Designing a minibinder against a Clostridium DUF1934 protein

The starting design is a 63-residue minibinder with no reliably modelled position on its target, a DUF1934 domain-containing protein from Clostridium. All structures and binding effects described here come from computation, and none has been measured.

Target sequence: MKKKAIITVKSNASMDDNKLIEVISPGEFYIEDDEFRVEYDETEISGMEGTKTIIFIRNNSFTLERKGSTTTKMDFKKRMKSTSLYKTPYGILKLNVDTKSLDINMSENGGTIDVKYSMGMEGQIAMNTNLVVDIKVNDK

Starting design: PVRLIIRGNVVRIKGLNGLEVEFESLEEMFRMMFEFQPKKFHDILKKLGVKSFEDIEIEFEDN

Predicted complex (target, then binder):
């Protein structure tokens, strides 16, 4: 089942004072068996124009995919450390992703994902991110 | 070879053509690459003469 939605993505540096970056995008919300899926196109505002973002949502985990000039697939689950492949025209990077906290509240009418994670390479932590995704299903 | 030098919080990339680019931190570079401006980051690599990540040697320095 497919519904139109408004996807609001908020991302910030953890403790480093920079403003919350908020991007609001039209997109599609899919309800498939016991899982949810969100799809939306990135814009110039997010710096990823031409990239499609797909979020696969389960009860206690989600997978974020980006497909465009770069392609990546990141898996998030509470207390999970994983390796993600970041594919670019310049080659493939192996990224370490460590989910610090994860709260998912999702239903057939949309909801929220709130995740805190760190990402880095070769044992070096490069950044910490708080990512909030809000999915509002549009009746129109 | 192209060298990516990390010293403390600062990152420098020395290109094949003698050009250098500096980021104030590894975090700034990674956020540009992965979250905010991947196209801009790729343009920087192109200016430095990078054709593949295999051309980059990463160096970590404590001081």
């Amino acid at each position: 089942m497919k519904k139109k939605a408004i996807i609001t993505v908020k991302s910030n540096a953890s403790m480093d004072d920079n403003k919350l970056i908020e991007v609001i995008s039209p997109g599609e919300f899919y309800i498939e068996d016991d899982e949810f899926r969100v799809e939306y196109d990135e814009t110039e505002i997010s710096g990823m124009e031409g990239t499609k973002t797909i979020i696969f949502i389960r009860n206690n985990s989600f997978t974020l995919e980006r497909k465009g000039s770069t392609t990546t697939k990141m898996d998030f689950k509470k207390r999970m450390k994983s390796t993600s492949l970041y594919k670019t025209p310049y080659g493939i990077l192996k990224l370490n992703v460590d989910t610090k906290s994860l709260d998912i509240n999702m239903s057939e009418n949309g909801g929220t994902i709130d995740v805190k994670y760190s990402m880095g390479m070769e044992g070096q932590i490069a950044m910490n991110t708080n990512l909030v995704v809000d999915i509002k299903v549009n009746d129109k | 070879p192209v060298r990516l030098i990390i010293r403390g919080n600062v990152v420098r990339i020395k290109g094949l053509n003698g050009l250098e680019v500096e980021f104030e931190s590894l975090e700034e570079m990674f956020r540009m690459m992965f979250e905010f401006q991947p196209k801009k980051f790729h343009d920087i690599l192109k200016k430095l003469g990078v054709k593949s990540f295999e051309d980059i040697e990463i160096e970590f320095e404590d001081n």

Each candidate is made from, and compared with, the best design so far, called the template. Replacements are always in the binder.

1. What happens with isoleucine in place of Phe53, in a loop, and leucine in place of Phe60, in the fourth strand? Result: The candidate is predicted to bind worse. Both replacements trade an aromatic ring for a smaller side chain, but neither design has a dependable placement, so contacts cannot explain the loss.

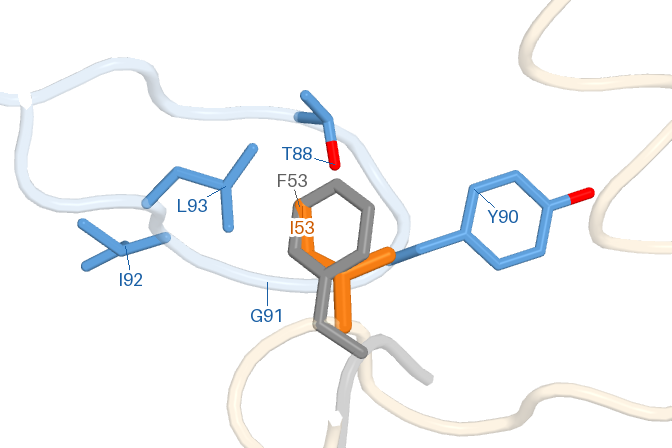
Isoleucine (orange) in place of Phe53 (gray), with target residues in blue, including Thr88, Tyr90 and Leu93. Here and below, any dashes link polar atoms that lie close in one sampled model; the description keeps to bonds found in a majority of the models.

2. How does the design fare with methionine in place of Glu27, in the first helix, and phenylalanine in place of Lys46, in the second? Result: It is a poorer predicted binder. Two charged side chains become hydrophobic without settling the binder on the target, and the cause of the decline is unclear.

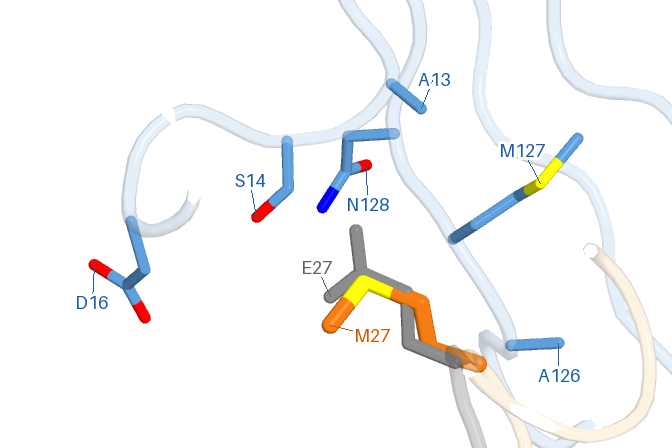
Methionine in place of Glu27, near target Ala13, Met127 and Asn128.

3. What does tyrosine in place of Leu45, in the second helix, do? Result: It is predicted to diminish binding. Tyrosine is bulkier and adds a hydroxyl, but the docking remains too uncertain to say what it meets.

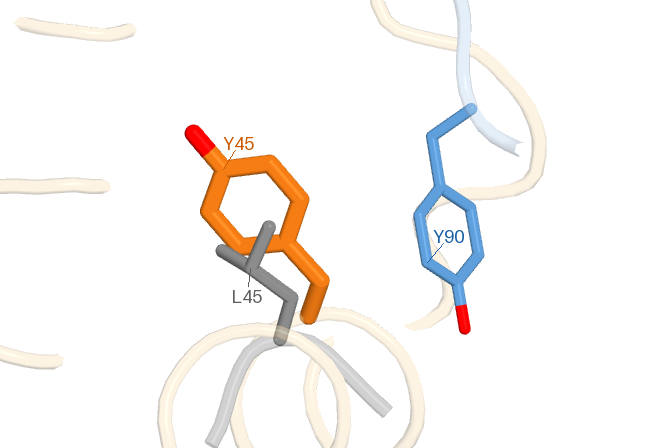
Tyrosine in place of Leu45, with target Tyr90.

4. What follows from leucine in place of Phe34, in the first helix, and arginine in place of Lys46? Result: Predicted binding is about the same. A smaller hydrophobic residue and a different positive one still give no trustworthy interface. The starting design remains the template.

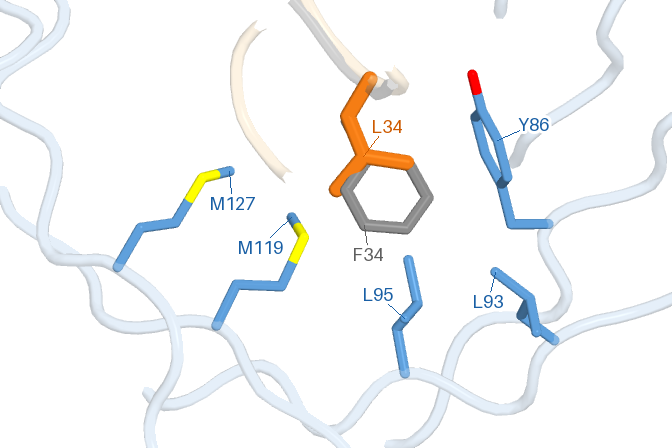
Leucine in place of Phe34, near target Tyr86, Leu95 and Met119.

5. What is the effect of leucine in place of Lys39, early in the second helix? Result: The modelled interaction gets stronger, and this candidate becomes the template. The binder now takes a definite position, with Leu39 resting against Gly47 and Met48 in a target loop and forming a hydrogen bond to Gly47, backbone to backbone. Lysine has the same backbone groups, so the gain probably comes from an uncharged, hydrophobic side chain suiting the surface beside Met48.

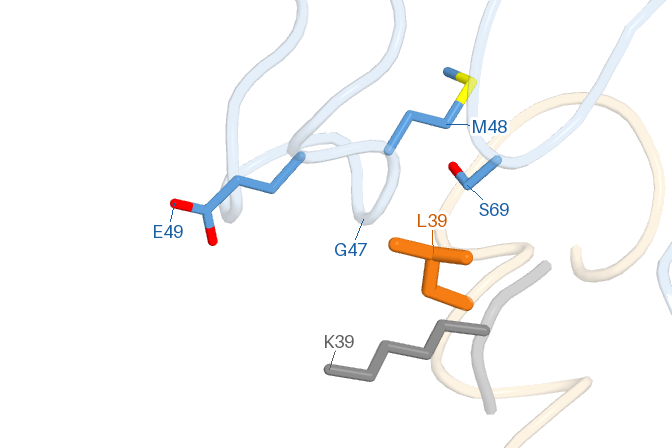
Leucine in place of Lys39, with target Gly47, Met48, Glu49 and Ser69.

6. How does isoleucine in place of Phe30, in the first helix, compare? Result: The candidate is predicted to bind much worse. Phe30 lies against target Ala126, and with isoleucine the binder can no longer be placed reliably. Isoleucine is shorter and branches next to the backbone, so it may lack the reach or fit the helix less comfortably.

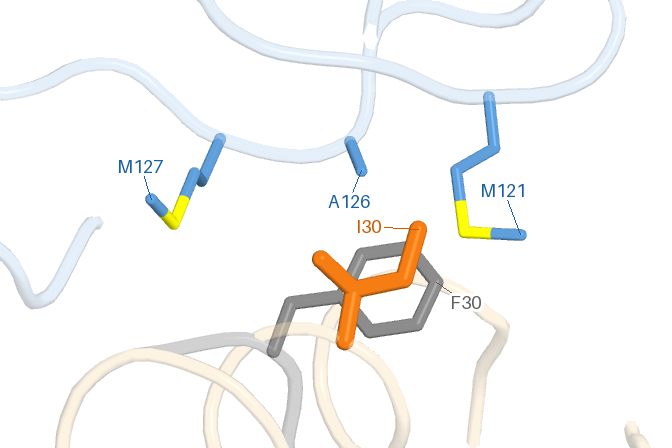
Isoleucine in place of Phe30, with target Met121, Ala126 and Met127.

7. What comes of leucine in place of Met33 and isoleucine in place of Phe34, neighbours in the first helix? Result: The pair is predicted to boost binding greatly, and both enter the template. Leu33 keeps the hydrogen bond from its backbone to target Tyr86 and adds packing against that residue. Ile34 still touches target Tyr86, Leu95 and Met119, but gives up the ring's contacts with Leu93 and Met127. Binder His42 also leaves target Thr88. Compact aliphatic side chains may seat the helix better on this hydrophobic stretch of sheet, although neither replacement can be credited alone.

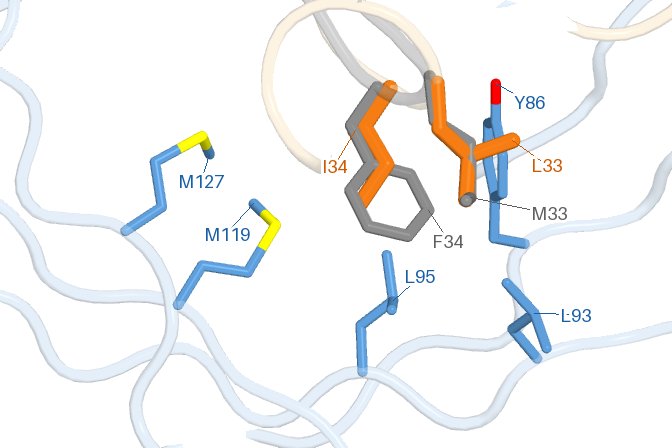
Leucine in place of Met33 and isoleucine in place of Phe34, near target Tyr86, Leu95 and Met119.

8. What happens with methionine in place of Phe30? Result: The modelled interaction is essentially unchanged, and the template keeps Phe30. The ring touches target Met121 and Ala126, whereas methionine retains only Met121. Elsewhere, binder Glu35 loses a hydrogen bond to target Ser11. A long, flexible hydrophobic side chain can apparently stand in for the ring.

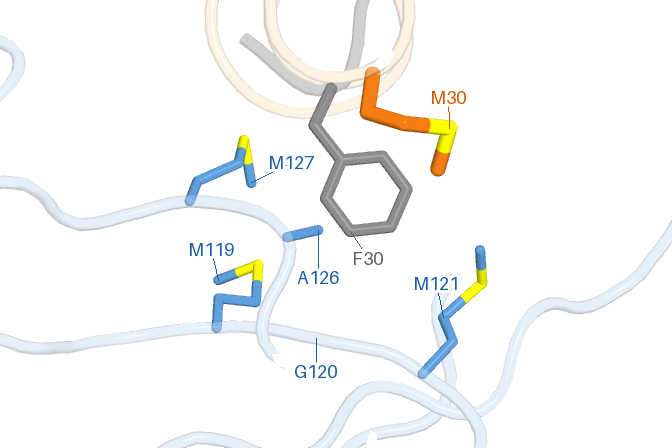
Methionine in place of Phe30, near target Met121 and Ala126.

9. How does a candidate with lysine in place of Arg31 and phenylalanine in place of Leu33 fare? Result: It is a far poorer predicted binder. Arg31, in the first helix, hydrogen bonds to the backbone of target Ser11 and lies against Asn12 and Met127. Lysine instead bonds to target Asn12 and the backbones of Ser14 and Asn128, while touching Ala13 and Met127. Phe33 keeps the contacts with target Tyr86 and adds Thr88 and Leu93. Further along, binder Leu39 gains target Glu49, but binder Phe36 and Gln37 both lose target Ser46, and binder Glu35 loses target Ser11. The new local contacts may come at the price of shifting the helix, and either replacement could be responsible.

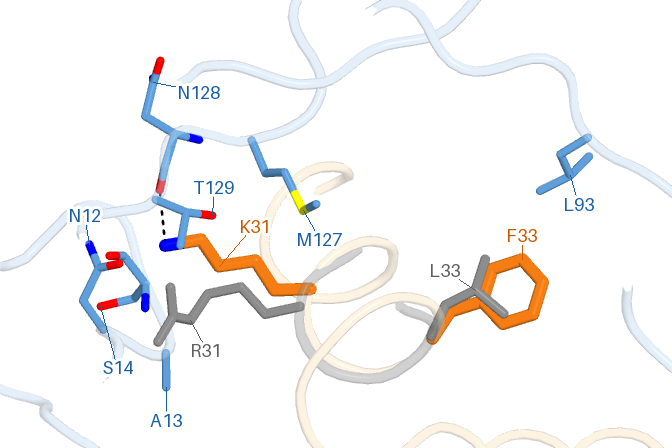
Lysine in place of Arg31 and phenylalanine in place of Leu33, near target Asn12, Leu93 and Met127.

10. What does phenylalanine in place of Met32, in the first helix, do? Result: The modelled interaction gets much weaker. Met32 has no consistent contact with the target, yet the candidate loses its defined placement. Interface contacts do not explain this; the rigid ring may disturb the binder's own packing.

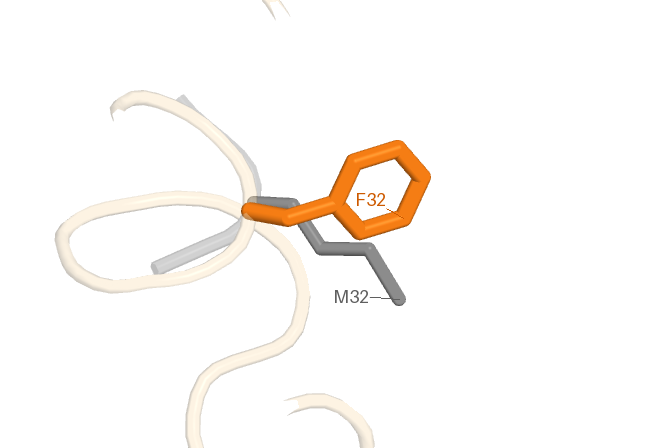
Phenylalanine in place of Met32, with no target residue close enough to show.

11. What follows from glutamine in place of Glu27 together with methionine in place of Phe30? Result: The candidate is predicted to bind about as well as the template, which is retained. Like glutamate, Gln27 touches target Met127 and hydrogen bonds to the backbone of Asn128. Met30 here preserves the contacts with target Met121 and Ala126. The negative charge at position 27 therefore seems dispensable.

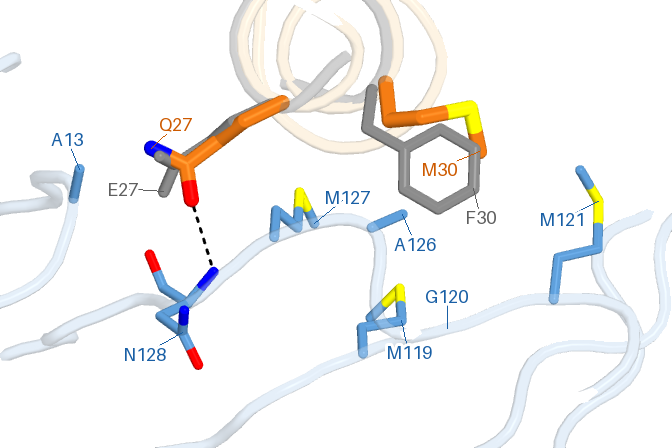
Glutamine in place of Glu27 and methionine in place of Phe30, near target Met121, Met127 and Asn128.

12. What is the effect of lysine in place of Glu27 and leucine in place of Phe53? Result: Together they are predicted to diminish binding sharply, and the docking becomes uncertain. In the template, Glu27 meets target Met127 and Asn128, while Phe53 sits against target Thr88, Tyr90, Gly91 and Leu93 and shares a backbone hydrogen bond with Tyr90. Leucine may be too small to cover that loop, but the charge reversal could also be at fault.

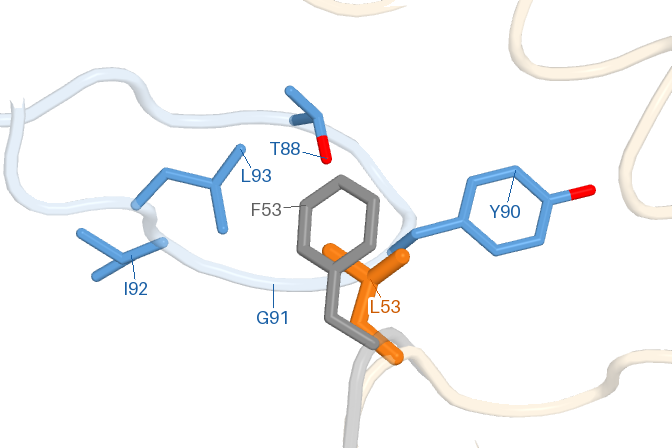
Leucine in place of Phe53, overlaid on the template's pose, near target Thr88, Tyr90 and Leu93.

13. What comes of tyrosine in place of Phe36, ending the first helix, and phenylalanine in place of His42, in the second? Result: The candidate is a better predicted binder and becomes the template. Tyr36 keeps the packing against target Ile21 and Ser46 and adds a hydrogen bond to the backbone of Ile45, plausibly through its hydroxyl. His42 meets only target Tyr90; Phe42 preserves that packing and backbone hydrogen bond while also reaching Thr70, Thr88 and Pro89. A less polar ring probably suits these loops, though the two contributions cannot be separated. The gain comes despite binder Glu35 losing its bond to target Ser11.

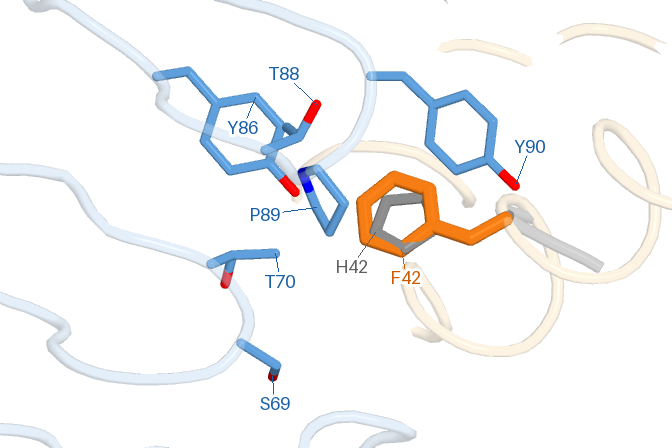
Phenylalanine in place of His42, near target Thr70, Thr88, Pro89 and Tyr90.

14. How does tyrosine in place of Pro38, at the start of the second helix, compare? Result: The design is predicted to bind far worse. Proline nestles against target Gly47, Met48 and Thr70. Tyrosine gains a hydrogen bond to target Thr51 but loses Gly47, and binder Val50 parts from target Tyr90. The large ring may push the binder out of its close fit.

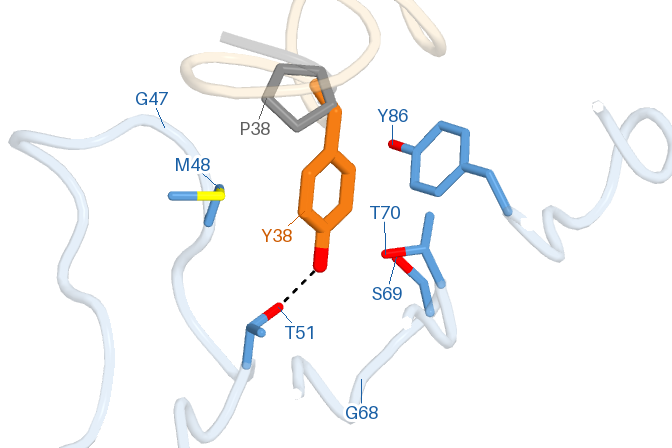
Tyrosine in place of Pro38, near target Gly47, Met48, Thr51 and Thr70.

15. What happens with glutamate in place of Phe30 and phenylalanine in place of Ile34? Result: The modelled interaction gets weaker. Position 30 moves from target Met121 to Met127, and position 34 exchanges target Met119 for Leu93 and Met121. Binder Glu35 picks up target Met119, but binder Gln37 and Leu39 lose their hydrogen bonds to the backbones of target Ile45 and Gly47, respectively. A charge among methionines may be costly, the restored ring may displace the helix, or both.

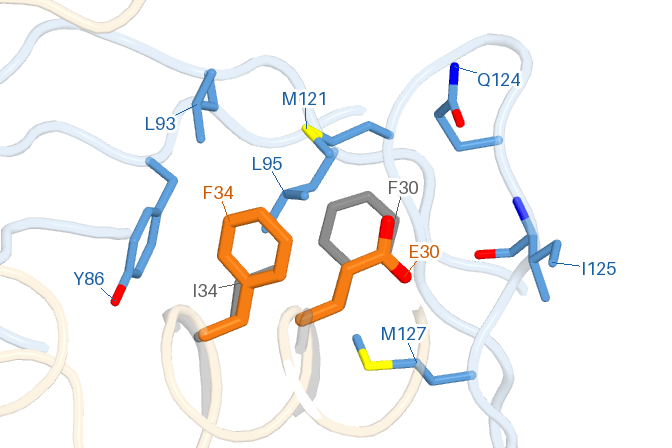
Glutamate in place of Phe30 and phenylalanine in place of Ile34, near target Tyr86, Met121 and Met127.

16. What does isoleucine in place of Pro38 do? Result: It is predicted to diminish binding greatly. Ile38 stays against target Met48 and forms a backbone hydrogen bond with Gly47, but loses proline's packing against Gly47 and Thr70. Binder Leu39 also stops resting on target Gly47, while binder Phe30 gains target Met127. As with tyrosine, a new hydrogen bond does not compensate, suggesting that proline's compact, rigid shape matters at this helix start.

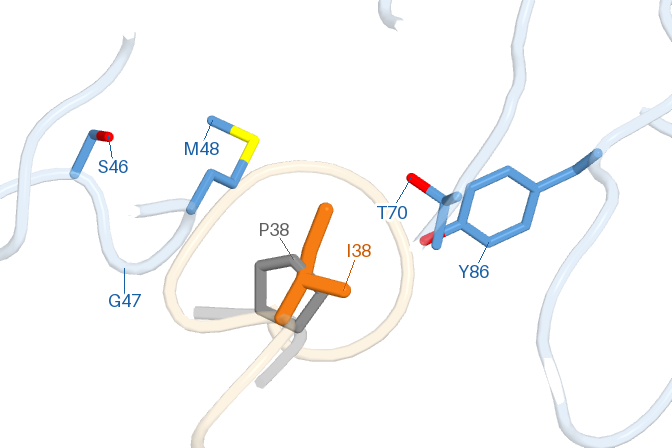
Isoleucine in place of Pro38, near target Gly47, Met48 and Thr70.

17. How does the design fare with glutamine in place of Glu27 and tryptophan in place of Leu33? Result: It is a much poorer predicted binder. In the template, Glu27 touches target Met127 and Leu33 fits against target Tyr86 and Leu93, but the candidate has no dependable placement. Since glutamine is tolerated in candidate 11, tryptophan's bulk is the likelier cause, though it is not tested alone.

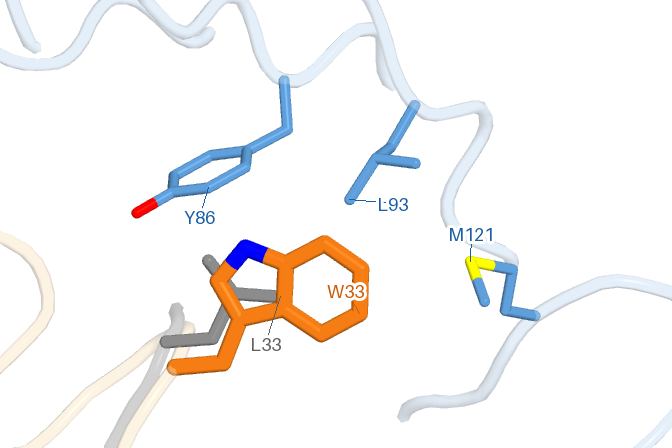
Tryptophan in place of Leu33, with target Tyr86, Leu93 and Met121.

The best design overall is candidate 13, which carries Leu33, Ile34, Tyr36, Leu39 and Phe42. It is predicted to bind far better than the starting design, and its interface is modelled with confidence.

Final design: PVRLIIRGNVVRIKGLNGLEVEFESLEEMFRMLIEYQPLKFFDILKKLGVKSFEDIEIEFEDN

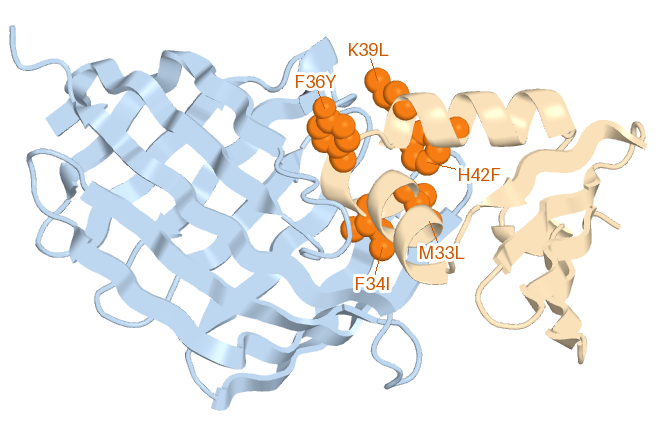
The final complex, with the target pale blue, the binder pale orange and the side chains that differ from the start as orange spheres.

Against this target, the predictions favor a mostly hydrophobic face with carefully sized side chains. On the binder's first helix, they favor Leu33 and Ile34 as a pair, covering target Tyr86, Leu93, Leu95, Met119 and Met127, with phenylalanine or methionine at position 30 beside target Met121. Polar groups border this patch: binder Arg31 hydrogen bonds to target Asn128 and Thr129, binder Glu35 to target Tyr117 and Thr129, and binder Tyr36 and Gln37 to the backbone of target Ile45. Position 27 appears to accept glutamate or glutamine.

For the target's loops, the predictions favor binder Pro38 and a hydrophobic Leu39 against target Gly47 and Met48. They also favor the rings of binder Phe42 and Phe53 around target Thr88 and Tyr90, supported by binder Leu45, Val50 and Ser52.

The clearest things to avoid are isoleucine at binder position 30, phenylalanine at 32, and tyrosine or isoleucine at 38. Paired replacements also argue, less firmly, against aromatic rings at 33 or 34, glutamate at 30, lysine at 27 and smaller side chains at 53. An added local contact is no guarantee of better predicted binding, especially when contacts elsewhere loosen to make room for it.